Client: The target is a STAS/SEC14 domain-containing protein from an unclassified Thalassotalea, possibly just one domain of it: MSTDDFHICSTSDVLLLTFDEDWALDGYKNRFGESLLEHAKEFNDKKWAVIDDISNWPIKIPEEMEMCNELATRCVEKGFRHCAVCGQEYAISKWMMNKVIPNKVEIAYFDSLSEAKNWLSSLGYNTNFQ

The starting nanobody, numbered sequentially along its chain, is: EVQLVESGGGLVQPGGSLRLSCAASGRRSRIIFVGWYRQAPGKGRELVAGIIVYLDFEGYADSVKGRFTISRDNAKNTLYLQMNSLRPEDTAVYYCAFLVLRSRGGRYRRIQYWGQGTLVTVSS

Consultant: Every structure and change in binding here is a prediction, not a measurement.

Client: How does predicted affinity change with arginines in place of the binder's Ile52 and Glu58, both in CDR2?

Consultant: It falls, and the variant has no reliable docking position. Ile52 originally rests against the target's Ile92, Trp95 and Met96, while Glu58 has no lasting contact. That greasy patch may suit a charge poorly, though the swaps aren't separated.

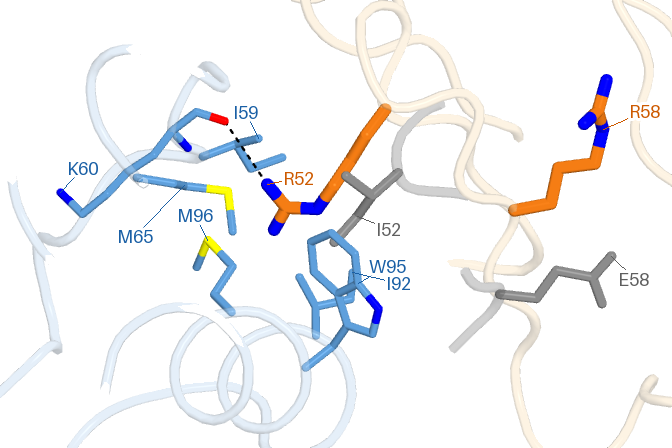
Arginines in place of Ile52 and Glu58 near target Ile92, Trp95 and Met96, with old side chains gray, new ones orange and target residues blue. Only one of the repeated predictions is pictured each time, with dashes for its possible hydrogen bonds; the text goes by what most predictions agree on, which may be fewer bonds.

Client: Rank phenylalanine in place of Tyr54 in CDR2, plus arginine in place of Gln112 in CDR3, against the starting design.

Consultant: The variant is predicted to be far stronger and becomes the baseline. Position 54 gives up a hydrogen bond to the target's Lys60 backbone, keeps Ile61, Pro62 and Met65, and adds Met96. Unlike the idle glutamine, Arg112 forms a salt bridge with target Glu89. The binder also shifts: its Tyr37 hydrogen-bonds to Glu89, and its Arg107 reaches target Asp5 and Asp22. Either swap could be responsible.

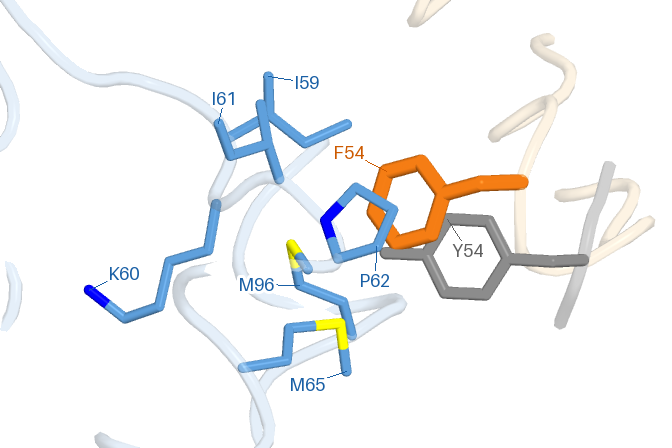
Phenylalanine in place of Tyr54, with target Ile61, Pro62, Met65 and Met96.

Client: Would valine in place of Phe33 in CDR1 and alanine in place of Leu55 in CDR2 help or hurt?

Consultant: They are predicted to help, and both join the baseline. Val33 keeps the target's Ile59 and Ile92 but releases Trp95. Position 55 moves from target Lys99 to Trp95, which the binder's Phe54 now meets too. Smaller side chains may let CDR2 settle around that tryptophan.

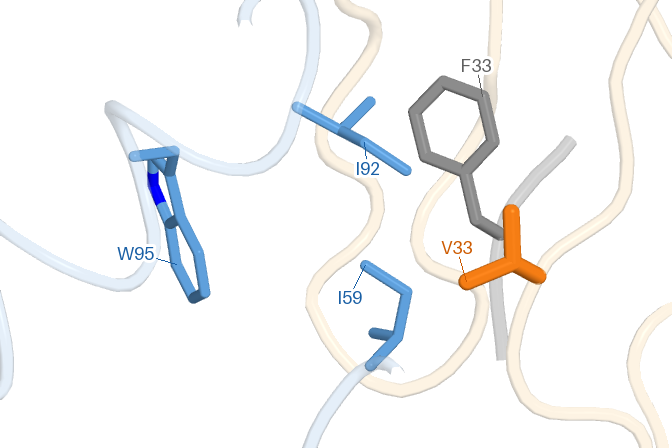
Valine in place of Phe33, with target Ile59, Ile92 and Trp95.

Client: Would threonine in place of Arg30, lysine in place of Arg107 and methionine in place of Arg110 change binding?

Consultant: Yes, it is predicted to be far weaker, with no dependable pose. In the baseline, these arginines pair with the target's Glu63, Asp26 and Glu64, respectively. Arg110 also hydrogen-bonds to the backbone of target Trp23 and Ile59, which methionine's side chain cannot replicate. The blame may be shared.

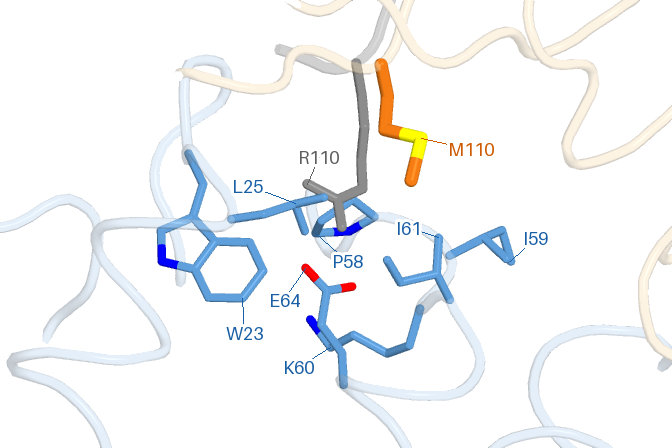
Methionine in place of Arg110, with target Trp23, Pro58, Ile59 and Glu64.

Client: What happens to predicted affinity with threonine in place of Arg28 in CDR1 and tyrosine in place of Phe57 in CDR2?

Consultant: It drops. Position 28 has no stable contact either way. Tyr57 retains the target's Trp95 but loses Ile92. The binder's Val33 also leaves Ile92, and its Arg109 loses a salt bridge to target Asp22. Those losses may add up.

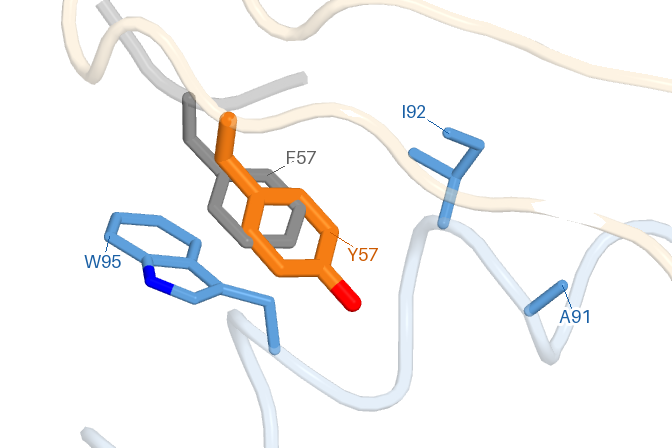
Tyrosine in place of Phe57, with target Ala91, Ile92 and Trp95.

Client: Which ranks higher, the baseline or a variant with tyrosine in place of Phe57 and serine in place of Arg112?

Consultant: The baseline is expected to bind more strongly. Tyr57 again keeps only the target's Trp95. Short, neutral serine loses the salt bridge to target Glu89, and the binder's Tyr37 lets go of Glu89 too, suggesting that Arg112 helps secure this corner.

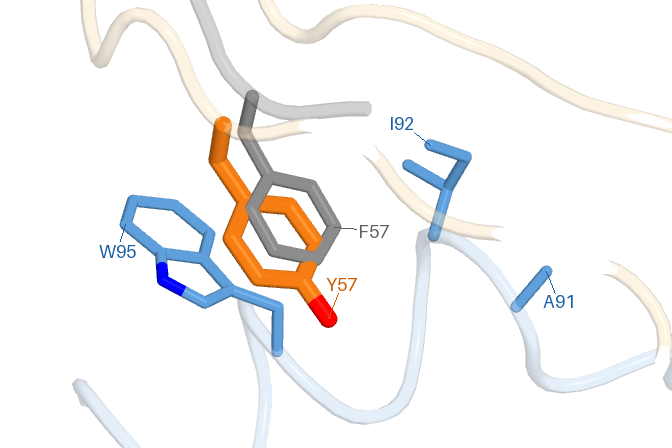
Tyrosine in place of Phe57, beside target Ile92 and Trp95.

Client: Does serine in place of Arg30, alongside tyrosine in place of Phe57, help or hurt?

Consultant: It hurts badly in the prediction. Tyr57 behaves as before, while Ser30 loses the salt bridge to the target's Glu63. The drop exceeds those of the other Tyr57 pairings so far, hinting that Arg30 contributes.

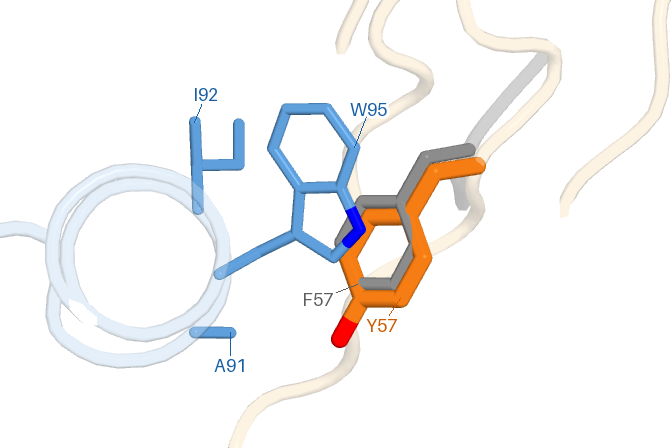
Tyrosine in place of Phe57, near target Ala91, Ile92 and Trp95.

Client: Is binding any different with threonine in place of Gly59, glycine in place of Arg107 and lysine in place of Arg112?

Consultant: Yes, much weaker by prediction. The binder's Gly59, in CDR2, only grazes target Ala91 and Ile92; threonine sits against Ala91. The salt bridges to target Asp26 and Glu89 both vanish. Lys112 is still positive, so arginine's reach and forked tip may matter, although the other swaps cloud that reading.

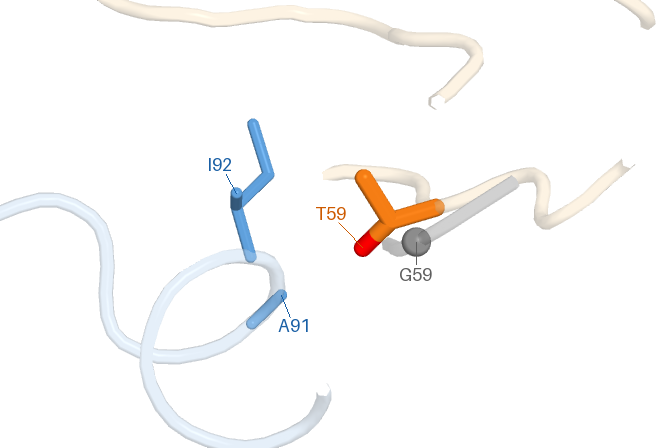
Threonine in place of Gly59, with target Ala91 and Ile92.

Client: Describe predicted affinity with aspartate in place of Gly59, alanine in place of Leu99 and serine in place of Arg110.

Consultant: It falls sharply, and no trustworthy pose emerges. Gly59 and CDR3's Leu99 make only light contact in the baseline. Arg110 has more to lose, including its backbone hydrogen bonds and its salt bridge to the target's Glu64, so it is the likeliest cause, though unproven.

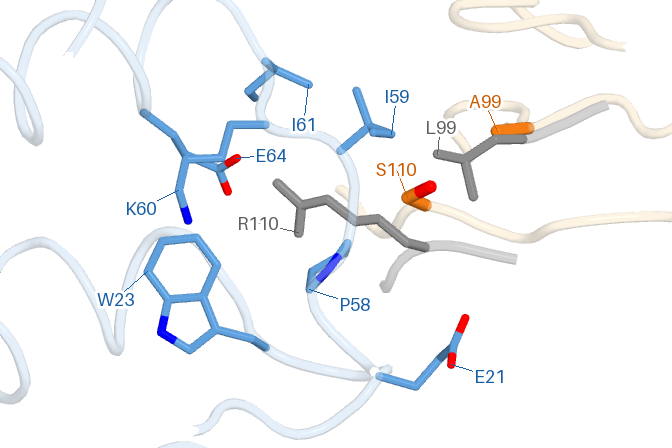
Serine in place of Arg110 and alanine in place of Leu99, laid onto the baseline's pose near target Pro58, Ile59 and Glu64.

Client: How do tyrosine in place of Ile52 and aspartate in place of Gly59 rank against the baseline?

Consultant: The designs look equivalent in predicted strength, so the baseline stays. Tyr52 keeps the target's Ile92 and Trp95, adds Ile59 and Met96, and hydrogen-bonds to the Lys60 backbone. Asp59 just brushes target Ala91, while the binder's Tyr37 loses Glu89. Gains and losses may cancel, but position 52 apparently has room for a ring.

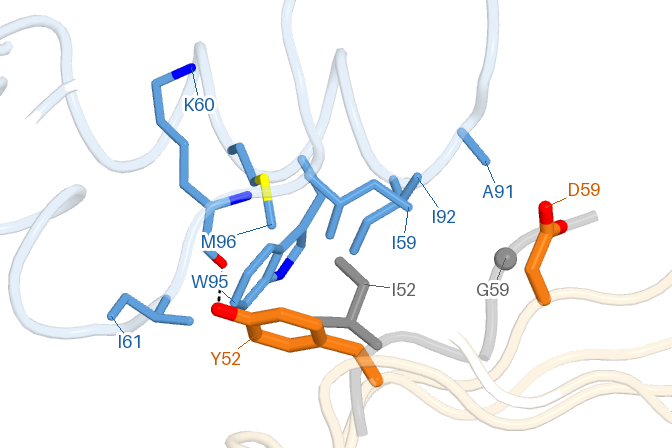
Tyrosine in place of Ile52 and aspartate in place of Gly59, with target Lys60, Ala91, Ile92 and Trp95.

Client: Would glutamate in place of Phe57 and aspartate in place of Arg107 help or hurt?

Consultant: They are expected to hurt greatly. Glu57 loses the target's Ile92 and puts a charge beside Trp95. Asp107 replaces a salt bridge with like charges close together at target Asp26, which probably repel.

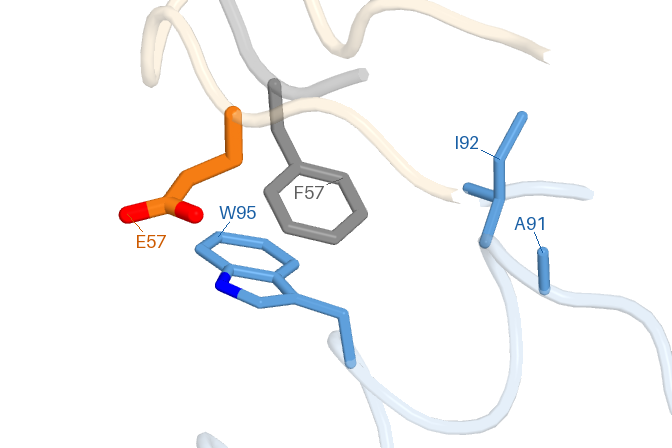
Glutamate in place of Phe57, with target Ile92 and Trp95.

Client: Would leucine in place of Phe57 and tyrosine in place of Arg107 alter binding?

Consultant: Yes, the prediction is far weaker, with the binder's placement uncertain. Leucine removes the ring that meets the target's Ile92 and Trp95, and tyrosine has no charge to offer Asp26. Either could matter.

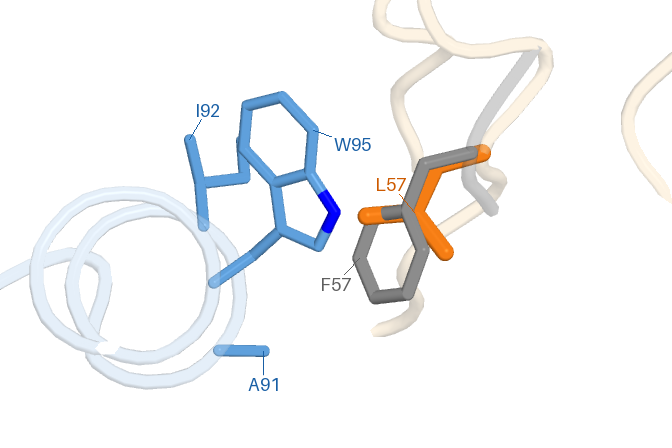
Leucine in place of Phe57, with target Ile92 and Trp95.

Client: Where does predicted affinity go with serine in place of Gly59 and aspartate in place of Tyr108 in CDR3?

Consultant: Steeply down. Ser59 skims the target's Ala91 and Ile92 much as glycine does. Tyr108 lies against target Leu25, whereas aspartate finds no partner, and the binder's Tyr37 loses Glu89. Trading a ring for an acid beside a leucine seems the likelier cost.

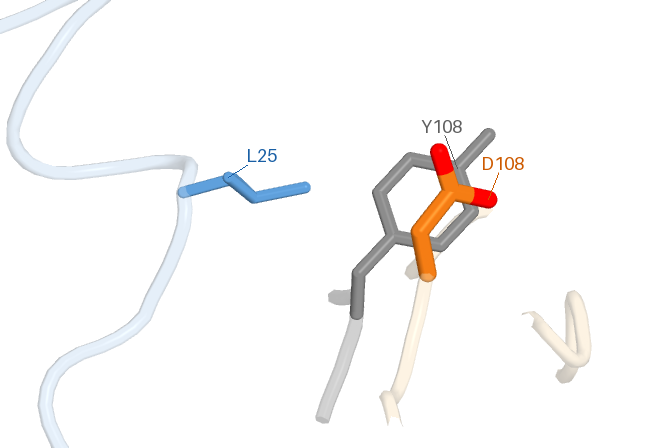
Aspartate in place of Tyr108, with target Leu25.

Client: Rank valine in place of Ile32 in CDR1, plus histidine in place of Gly59, against the baseline.

Consultant: The baseline is predicted to be far stronger. The shorter Val32 loses the target's Ile61 and only skirts Ile59 and Lys60. His59 meets target Ala91, while the framework's Tyr37 and Leu47 lose their packing against Glu89. Histidine may nudge that face away.

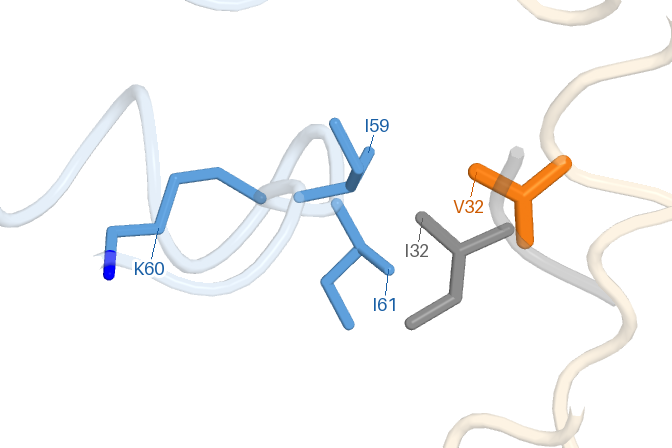
Valine in place of Ile32, with target Ile59, Lys60 and Ile61.

Client: Do serine in place of Arg30, leucine in place of Ile52 and serine in place of Phe54 help or hurt?

Consultant: They hurt considerably in the model. The salt bridge to the target's Glu63 goes, and Leu52 trades Ile92 for Met96. Where Phe54 covers target Ile61, Pro62, Met65 and Trp95, serine reaches only Pro62. Lost hydrophobic coverage is a plausible contributor.

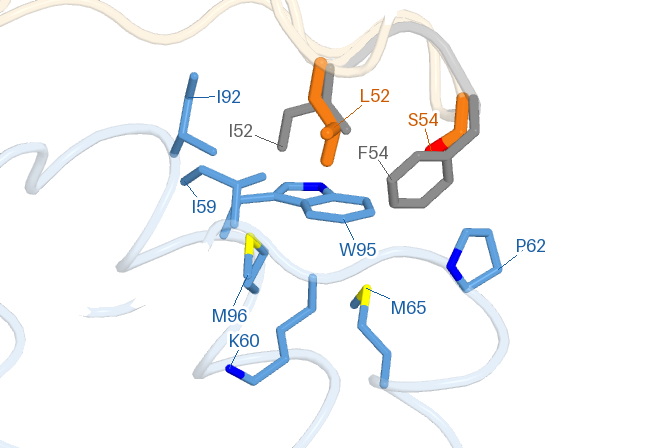
Serine in place of Phe54 and leucine in place of Ile52, with target Pro62, Met65, Ile92 and Trp95.

Client: Would leucine in place of Ile32, tyrosine in place of Phe57 and lysine in place of Glu58 make a difference?

Consultant: Yes, predicted binding is stronger, and all three enter the baseline. The contacts don't explain it: Leu32 only brushes the target's Ile59 and Ile61, Tyr57 loses Ile92, and position 58 still has no regular partner. Turning an acid into a base might suit this acidic target, but that swap isn't isolated.

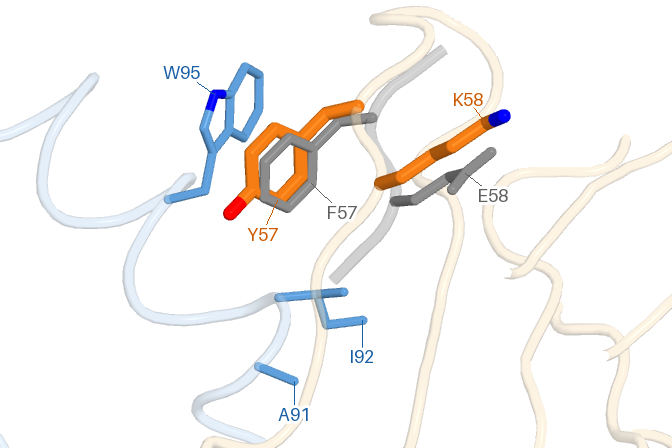
Tyrosine in place of Phe57 and lysine in place of Glu58, with target Ala91, Ile92 and Trp95.

Client: How does predicted affinity respond to tryptophans in place of Tyr57 and Arg110?

Consultant: It plunges. The binder's position 57 keeps target Trp95 and regains Ile92. Trp110 nestles against the target's Trp23, Trp57 and Pro58, but forfeits the Glu64 salt bridge and the Ile59 backbone hydrogen bond. Extra packing seems a poor substitute for those polar links.

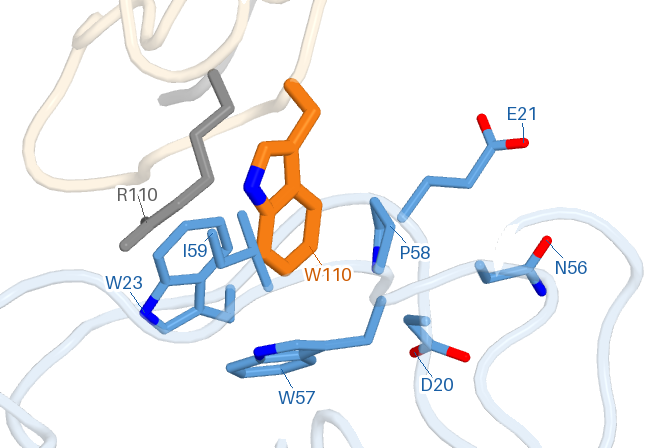
Tryptophan in place of Arg110, with target Trp23, Trp57, Pro58 and Ile59.

Client: How does a step with serine in place of Gly50 and arginine in place of Ile52 compare with the baseline?

Consultant: The baseline is predicted to bind far more strongly, and the variant has no convincing pose. In the baseline's CDR2, Gly50 lightly meets the target's Ile92, and Ile52 contacts Ile92 and Trp95. Arg52 again seems ill-suited to that patch, though serine could add crowding.

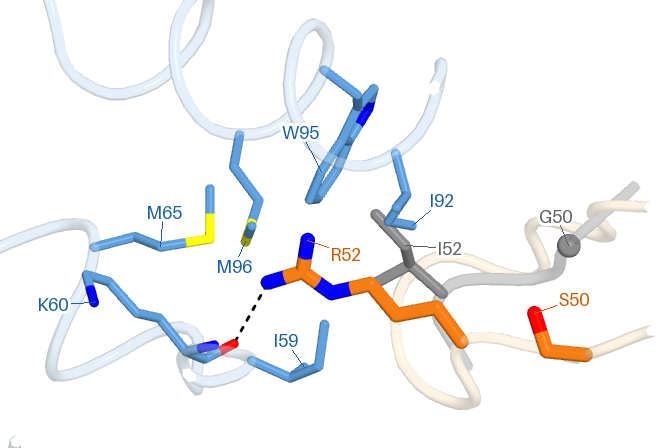
Arginine in place of Ile52 and serine in place of Gly50, with target Ile92, Trp95 and Met96.

Client: Which design comes out best?

Consultant: The baseline carrying Leu32, Val33, Phe54, Ala55, Tyr57, Lys58 and Arg112. It is predicted to bind far better than the start, with a confidently modelled interface. Its sequence is: EVQLVESGGGLVQPGGSLRLSCAASGRRSRILVVGWYRQAPGKGRELVAGIIVFADYKGYADSVKGRFTISRDNAKNTLYLQMNSLRPEDTAVYYCAFLVLRSRGGRYRRIRYWGQGTLVTVSS

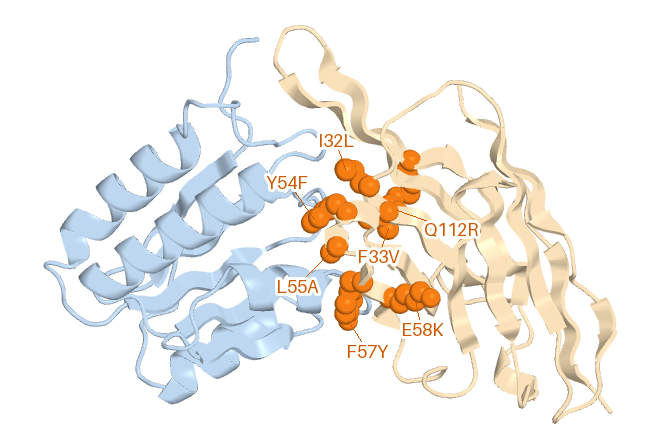
The final complex, with the target pale blue, the binder pale orange and side chains that differ from the start as orange spheres.

Client: So what does this target want from a binder?

Consultant: The predictions favor a hydrophobic center flanked by arginines. The binder's Val33, Leu47, Ile52, Ala55 and Tyr57 cover the target's Ile92 and Trp95 between them. Phe54 meets target Pro62 and Met65, Leu99 meets Ile59, and Tyr108 meets Ile61. Small side chains suit binder positions 33 and 55, rings suit 54, 57 and 108, and glycine remains the safest choice at 50 and 59.

Around that center, the binder's Arg107 pairs with target Asp26, Arg110 with Glu64 and the Ile59 backbone, and Arg112 with Glu89, supported by Tyr37. Arg30 also seems worth keeping, though its link to target Glu63 comes and goes.

Since the swaps come in groups, individual lessons are inferences. Still, the predictions favor avoiding arginine at 52, acids at 57, 107 or 108, and any replacement of those CDR3 arginines, even by lysine.